Interviewer: The target is probable small nuclear ribonucleoprotein G: MTFGKQADPDLTKLLDKKLAIKLNGNRTVHGILRGFDTFMNIALKDTVEVVSPTEKYEIGMVIIRGNSILLMEPLESMAYVPKTE

The starting binder is this nanobody: QVKLQESGGGLVQPGESLTLSCAVSVRLSSLVVLGWYRQAPGKQREMVASIMNTGGTNYLDSVKGRFTVSRDNTKNTVKLQMNSLKPEDTAIYYCNADEAEGRSSYEYWGQGTQVTVSS

Modelled complex:
Amino acid sequence: MTFGKQADPDLTKLLDKKLAIKLNGNRTVHGILRGFDTFMNIALKDTVEVVSPTEKYEIGMVIIRGNSILLMEPLESMAYVPKTE
Amino acid sequence: QVKLQESGGGLVQPGESLTLSCAVSVRLSSLVVLGWYRQAPGKQREMVASIMNTGGTNYLDSVKGRFTVSRDNTKNTVKLQMNSLKPEDTAIYYCNADEAEGRSSYEYWGQGTQVTVSS
């Protein structure tokens, strides 16, 4: 799923799913979506920051600011979300 | 160690209102996400309404405009105001909370309260 201003994804269908989140500054986190608001601020649990294929850090439960999100993508194949590149 | 206790469920007619309450054994500000899920027989459990510690709320599309989630920090409770109830709202409603502790997170559930909307 691609995050954009014109087409808001239905995040309710992604609740409790593990997501990959690409952030500003070429940073990536993986976590389970537990909450969100109308500004796309999201709460993730069991969150891991992925620095490289071999360097990963557990960071627990975090709130990610919507304005920091470049891309979010389900890591499990069950969710249908309208996609853009 | 967080205890969640729901109340306020019952049997109502379509178009009526109910208020669900969830008593929380810790200060609400120590929880990251609070909310309400529901599960009808034979269906998967679904999020109905949630509120983040930042104050941001979100709702299932089919309940938007009819349901309102709120927190009462004085009474240490989370409420779900349910207006214009429909038969499809019939379900067991569960209070849910996520607690962050260091690098871990813990999820808590209440026992559930039945809401039945009959025609």

Designer: Every structure and outcome here is a computer prediction, unconfirmed by experiment.

Interviewer: Numbering each chain sequentially, binder Asp98 in CDR3 forms a salt bridge with target Arg34 and rests against target Met61. Would Asp98 to Glu disrupt binding?

Designer: Yes, predicted binding weakens. No reliable pose emerges, so I can only suggest that the longer side chain misplaces the charge.

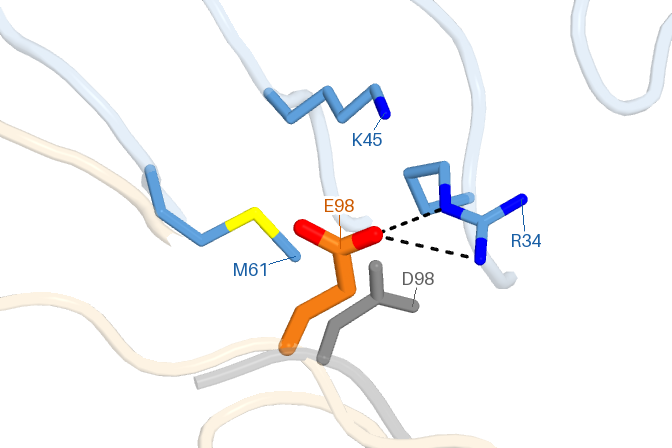
Asp98 to Glu, with the old side chain gray, the new one orange, and target Arg34, Lys45 and Met61 blue. Only one of the repeated predictions is pictured each time, with dashes for its possible hydrogen bonds; only those that persist from model to model count as bonds in the text.

Interviewer: Is the binder improved by Asp98 to Ser, at that same salt bridge?

Designer: It appears not; modelled binding is far worse, again without a trustworthy pose. Together, these replacements suggest that both aspartate's charge and its length matter.

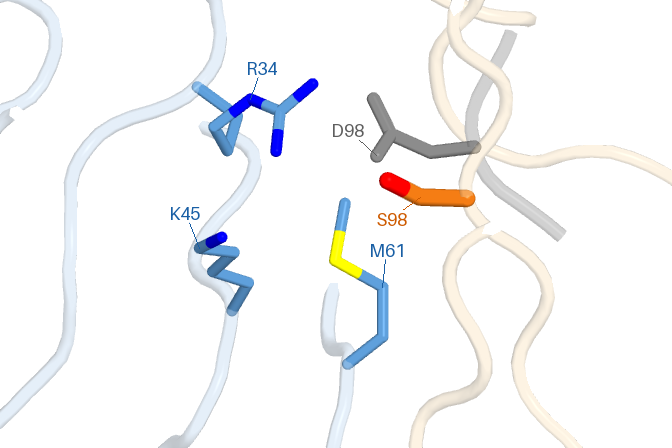
Asp98 to Ser, with target Arg34, Lys45 and Met61.

Interviewer: Binder Thr54 in CDR2 only grazes target Asp37. Is Thr54 to Ile worth synthesizing for tighter binding?

Designer: Yes, the prediction says it likely is. Isoleucine settles against target Asn41 and Ile63, probably covering nonpolar surface that threonine leaves open. This becomes the working design.

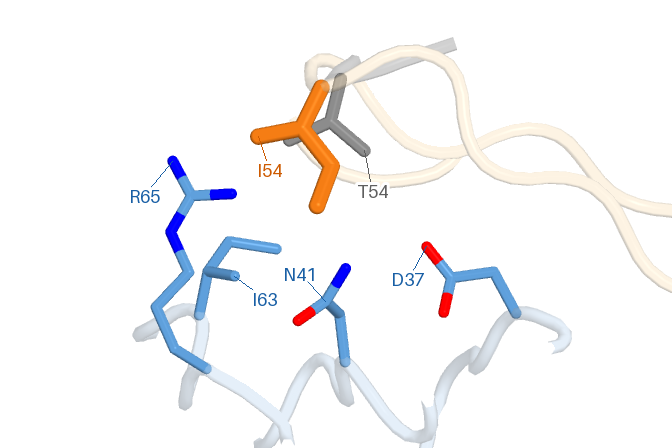
Thr54 to Ile, with target Asp37, Asn41, Ile63 and Arg65.

Interviewer: Binder Glu107 in CDR3 makes salt bridges with target Arg34 and Lys45. Would Glu107 to Trp bind less well than the working design?

Designer: Yes, it is expected to. Tryptophan lies against target Arg34, Lys45, Val81 and Pro82, and binder Asp98 gains a salt bridge to that lysine. Even so, a bulky neutral ring may suit this basic patch less than an acid does.

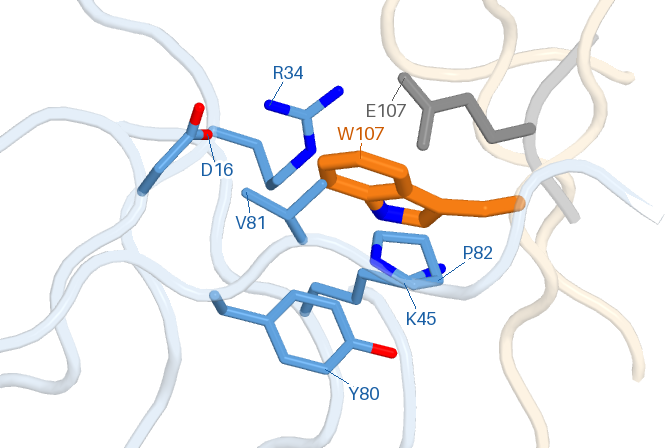
Glu107 to Trp, with target residues including Arg34, Lys45, Val81 and Pro82.

Interviewer: Binder Gly56 in CDR2 just brushes target Asp37. Would Gly56 to Ala outcompete the working design?

Designer: No, it is predicted to lose. The methyl meets target Asp37, but binder Met52 loses that residue, and binder Ile54 loses target Asn41. Even a small side chain may displace its neighbours here.

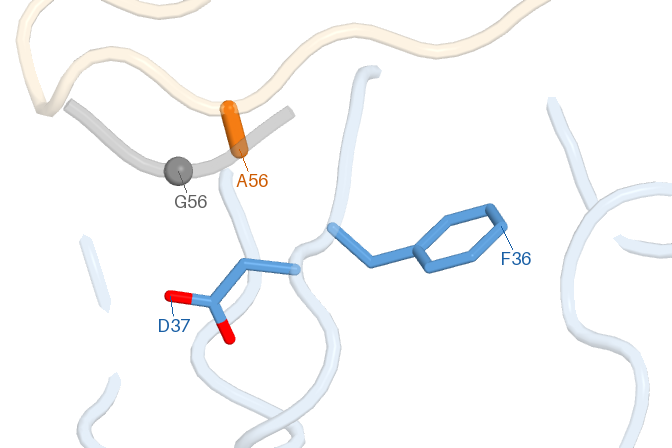
Gly56 to Ala, with target Phe36 and Asp37.

Interviewer: Binder Met52 in CDR2 lies across target Gly35, Phe36, Asp37, Asn41 and Ala43. Would Met52 to Phe disrupt binding?

Designer: Yes, computed binding falls sharply. The ring keeps those partners and adds target Ile42 and Ile63, while binder Ile54 loses target Asn41. A rigid ring probably fits less comfortably than flexible methionine, despite touching more.

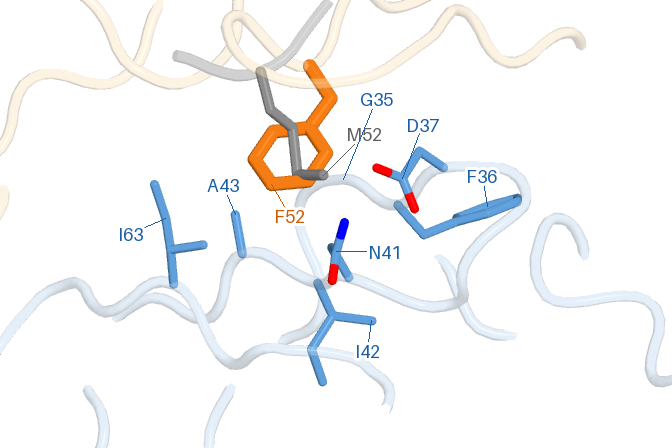
Met52 to Phe, with target Gly35, Phe36, Asp37, Asn41, Ile42, Ala43 and Ile63.

Interviewer: Binder Val32 in CDR1 sits against target Met61 and Ile63. Is the binder improved by Val32 to Leu?

Designer: It appears not; predicted binding worsens. Leucine adds target Val62, and binder Val33 reaches target Met61, but binder Asp98 loses its packing against target Arg34. The extra length may shift the neighbouring interface.

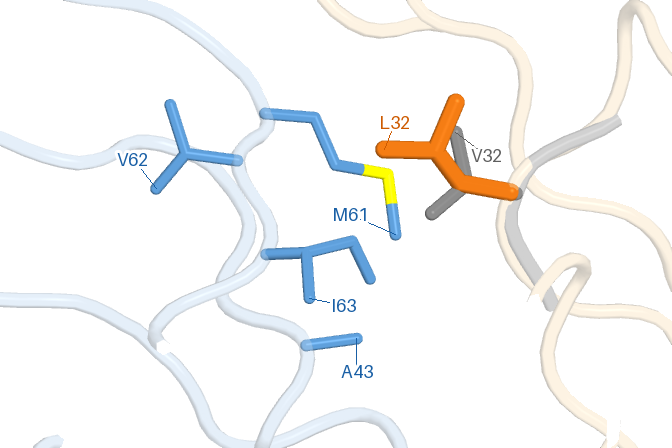
Val32 to Leu, with target Ala43, Met61, Val62 and Ile63.

Interviewer: Binder Ala100 in CDR3 also touches target Met61. Is Ala100 to Val worth making for tighter binding?

Designer: No, it is expected to bind far worse. Valine still touches that methionine, but binder Ser105 loses its hydrogen bond to target Asp46. Binder Asp98 loses packing against target Arg34 and gains a salt bridge to target Lys45. The branched side chain plausibly pushes CDR3 out of position.

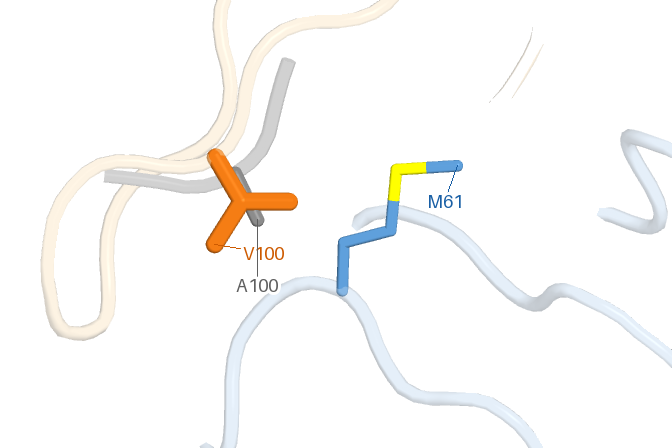
Ala100 to Val, with target Met61.

Interviewer: Binder Asn58 in CDR2 rests on target Phe36 and hydrogen-bonds to its backbone. Would Asn58 to Ser bind less well than the working design?

Designer: No, it is predicted to bind better. Serine keeps both interactions, and binder Val33, Met47 and Met52 gain contact with target Gly35, Phe36 and Ile63, respectively. Binder Tyr37 loses its hydrogen bond to target Arg34, but the shorter side chain may let the surfaces sit closer. Ser58 joins Ile54 in the working design.

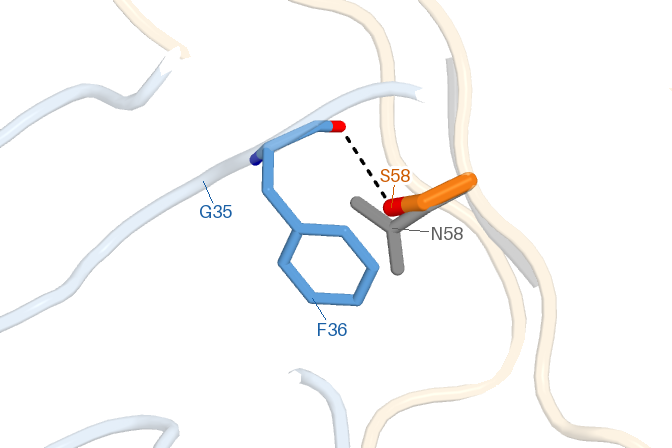
Asn58 to Ser, with target Gly35 and Phe36.

Interviewer: Binder Glu99 in CDR3 has no consistent target partner. Would Glu99 to Arg outcompete the working design?

Designer: Plausibly not; they look evenly matched in the predictions. Arginine finds no lasting partner either, which may explain why reversing the charge matters little. Glu99 stays.

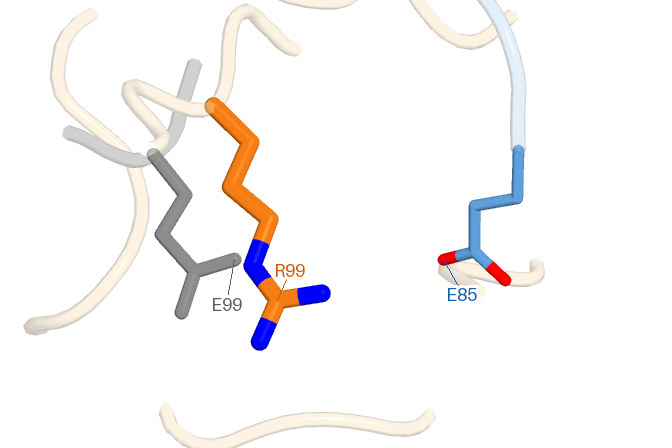
Glu99 to Arg, with target Glu85.

Interviewer: Binder Ser58 now touches target Phe36 and hydrogen-bonds to its backbone. Would Ser58 to Thr disrupt binding?

Designer: Yes, modelled binding declines. Threonine still touches that phenylalanine but loses the hydrogen bond, and Met47 in the binder's framework loses its contact there. The added methyl may prevent a close approach.

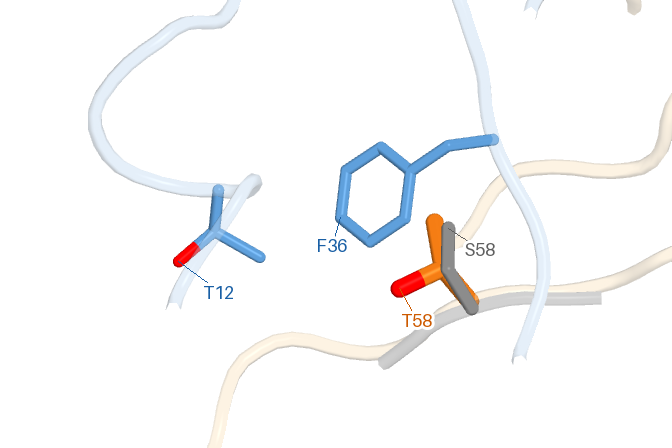
Ser58 to Thr, with target Thr12 and Phe36.

Interviewer: Binder Tyr59 in CDR2 makes no lasting contact with the target. Is the binder improved by Tyr59 to Asn?

Designer: It appears not; predicted binding hardly changes. Asparagine also lacks a regular partner, and binder Met52 loses target Ile63 at no evident cost. The position probably lies outside the binding surface, and Tyr59 stays.

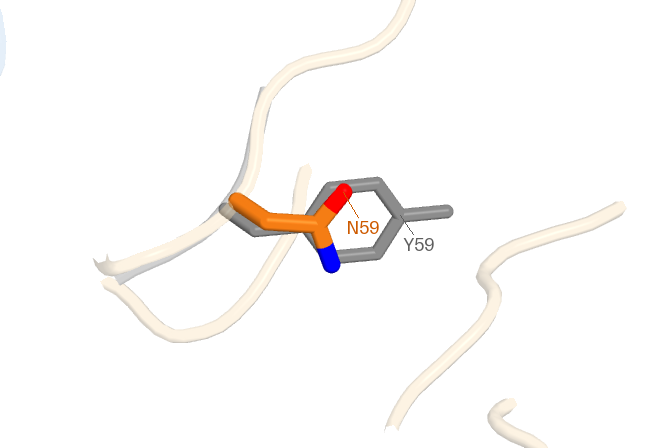
Tyr59 to Asn, with no target residue near enough to draw.

Interviewer: Binder Ser105 in CDR3 leans on target Met61. Is Ser105 to Ile worth synthesizing for tighter binding?

Designer: No, its computed binding is much worse. Isoleucine contacts target Lys45, Gly60 and Met61, which alone doesn't explain the drop. A larger, greasy side chain may be poorly suited beside the charged lysine.

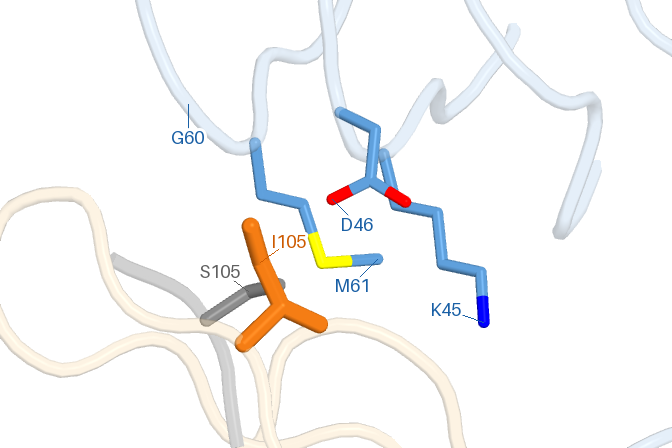
Ser105 to Ile, with target Lys45, Asp46, Gly60 and Met61.

Interviewer: Binder Ile54 nestles against target Asn41 and Ile63. Would Ile54 to Trp bind less well than the working design?

Designer: Yes, less well by the prediction. Tryptophan keeps both partners and hydrogen-bonds to target Asp37, but binder Met52 loses target Asp37, Asn41 and Ile42. The large ring seems to crowd out its neighbour.

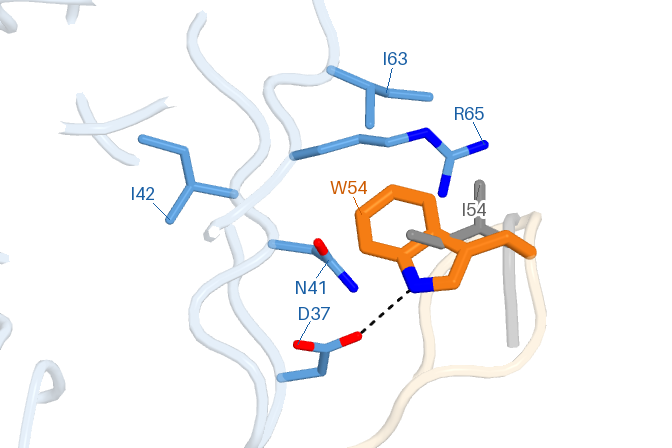
Ile54 to Trp, with target Asp37, Asn41, Ile42, Ile63 and Arg65.

Interviewer: With Ser58 in the binder, its Met52 spans target Gly35, Phe36, Asp37, Asn41, Ile42, Ala43 and Ile63. Would Met52 to Phe outcompete the working design in this setting?

Designer: No, it is expected to lose by a wide margin. Phenylalanine misses target Asp37 and Ile63, binder Val33 loses target Arg34, and binder Ile54 loses target Asn41. A large loss in both settings suggests that the ring's shape is the problem.

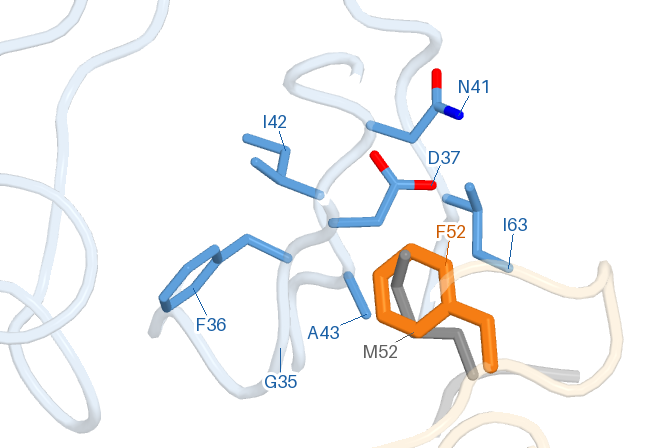
Met52 to Phe, with target Gly35, Phe36, Asp37, Asn41, Ile42, Ala43 and Ile63.

Interviewer: Binder Glu107 still pairs with target Arg34 and Lys45. Would Glu107 to Asp disrupt binding?

Designer: No, predicted binding looks undisturbed. Aspartate loses both salt bridges and only skims target Lys83, so those bridges seem dispensable. Tryptophan's penalty may instead come from its bulk or the missing negative charge. Glu107 stays.

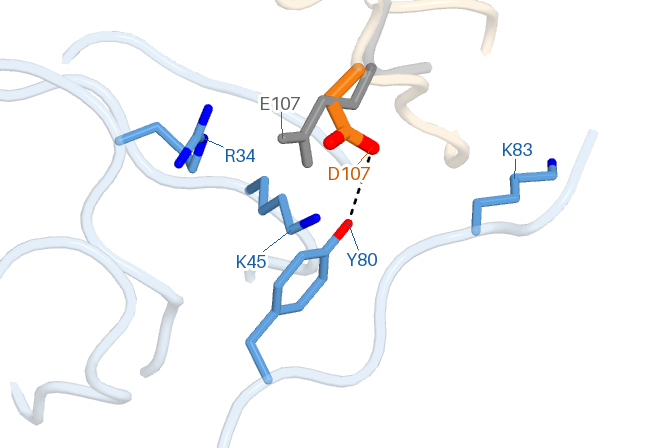
Glu107 to Asp, with target Arg34, Lys45, Tyr80 and Lys83.

Interviewer: Binder Gly56 remains in faint contact with target Asp37. Is the binder improved by Gly56 to His?

Designer: It appears not; modelled binding worsens greatly. There is no dependable pose to read contacts from. Taken with alanine, this suggests that the loop needs glycine's small size or its backbone freedom.

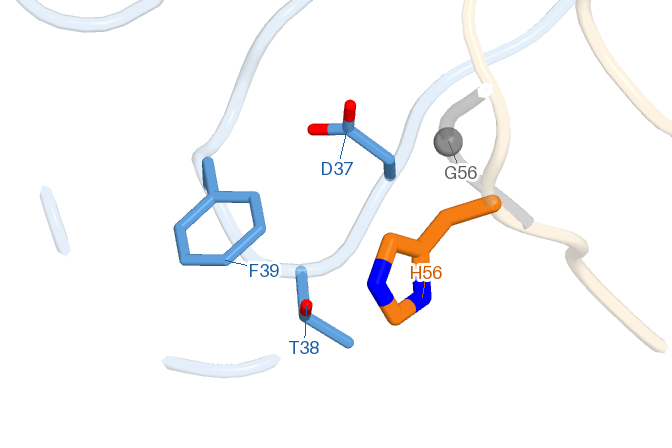
Gly56 to His, with target Asp37, Thr38 and Phe39.

Interviewer: Back at binder Ile54, against target Asn41 and Ile63, is Ile54 to Tyr worth making for tighter binding?

Designer: No, it is predicted to bind worse. Tyrosine keeps target Ile63 and hydrogen-bonds to target Asp37, but loses target Asn41. Binder Met52 also loses target Asp37 and Asn41. As with tryptophan, the new bond apparently cannot repay the disturbed packing.

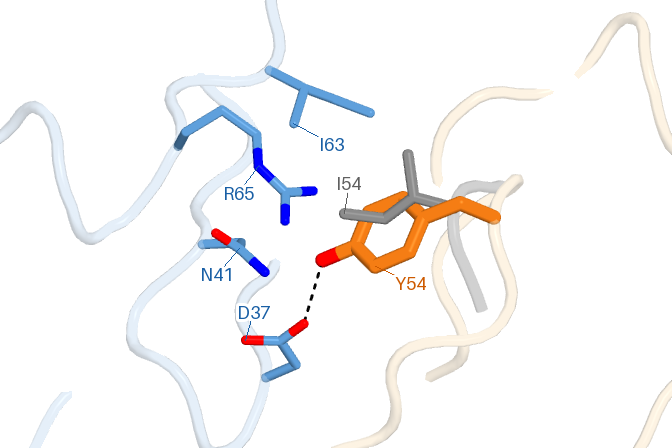
Ile54 to Tyr, with target Asp37, Asn41, Ile63 and Arg65.

Interviewer: Binder Tyr59 still has no regular target partner. Would Tyr59 to Arg bind less well than the working design?

Designer: No, it is expected to bind about as well. Arginine merely brushes target Thr12, probably too lightly to matter, so Tyr59 stays.

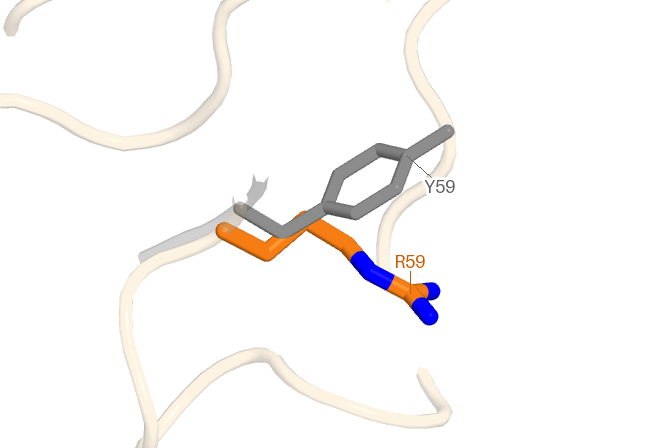
Tyr59 to Arg, with no target residue near enough to draw.

Interviewer: Which design is best overall?

Designer: The one carrying Thr54 to Ile and Asn58 to Ser: QVKLQESGGGLVQPGESLTLSCAVSVRLSSLVVLGWYRQAPGKQREMVASIMNIGGTSYLDSVKGRFTVSRDNTKNTVKLQMNSLKPEDTAIYYCNADEAEGRSSYEYWGQGTQVTVSS

Its predicted binding is far better than the starting design's, with moderate confidence in the modelled interface.

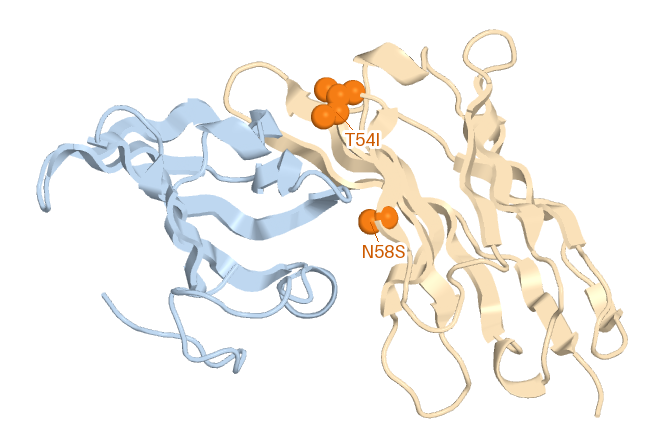
The final complex, with the target pale blue, the binder pale orange, and the changed side chains, Ile54 and Ser58, as orange spheres.

Interviewer: What does this target want from a binder?

Designer: The predictions favor a closely fitted CDR2. That means flexible Met52 across the target surface around Phe36 and Asn41, medium-sized nonpolar Ile54 against target Asn41 and Ile63, glycine at 56, and small Ser58 hydrogen-bonded to the backbone of target Phe36.

Elsewhere, they favor binder Asp98 as a short acid paired with target Arg34, and compact binder Val32, Ala100 and Ser105 around target Met61. Binder position 107 accepts either acid, while 59 and 99 tolerate the replacements tried.

On the binder, they argue against aromatic rings at 52, 54 and 107, a longer or uncharged residue at 98, and added bulk at 32, 56, 58, 100 or 105. Larger side chains often gain contacts here while costing their neighbours others, so the predictions favor residues that preserve the fit around them.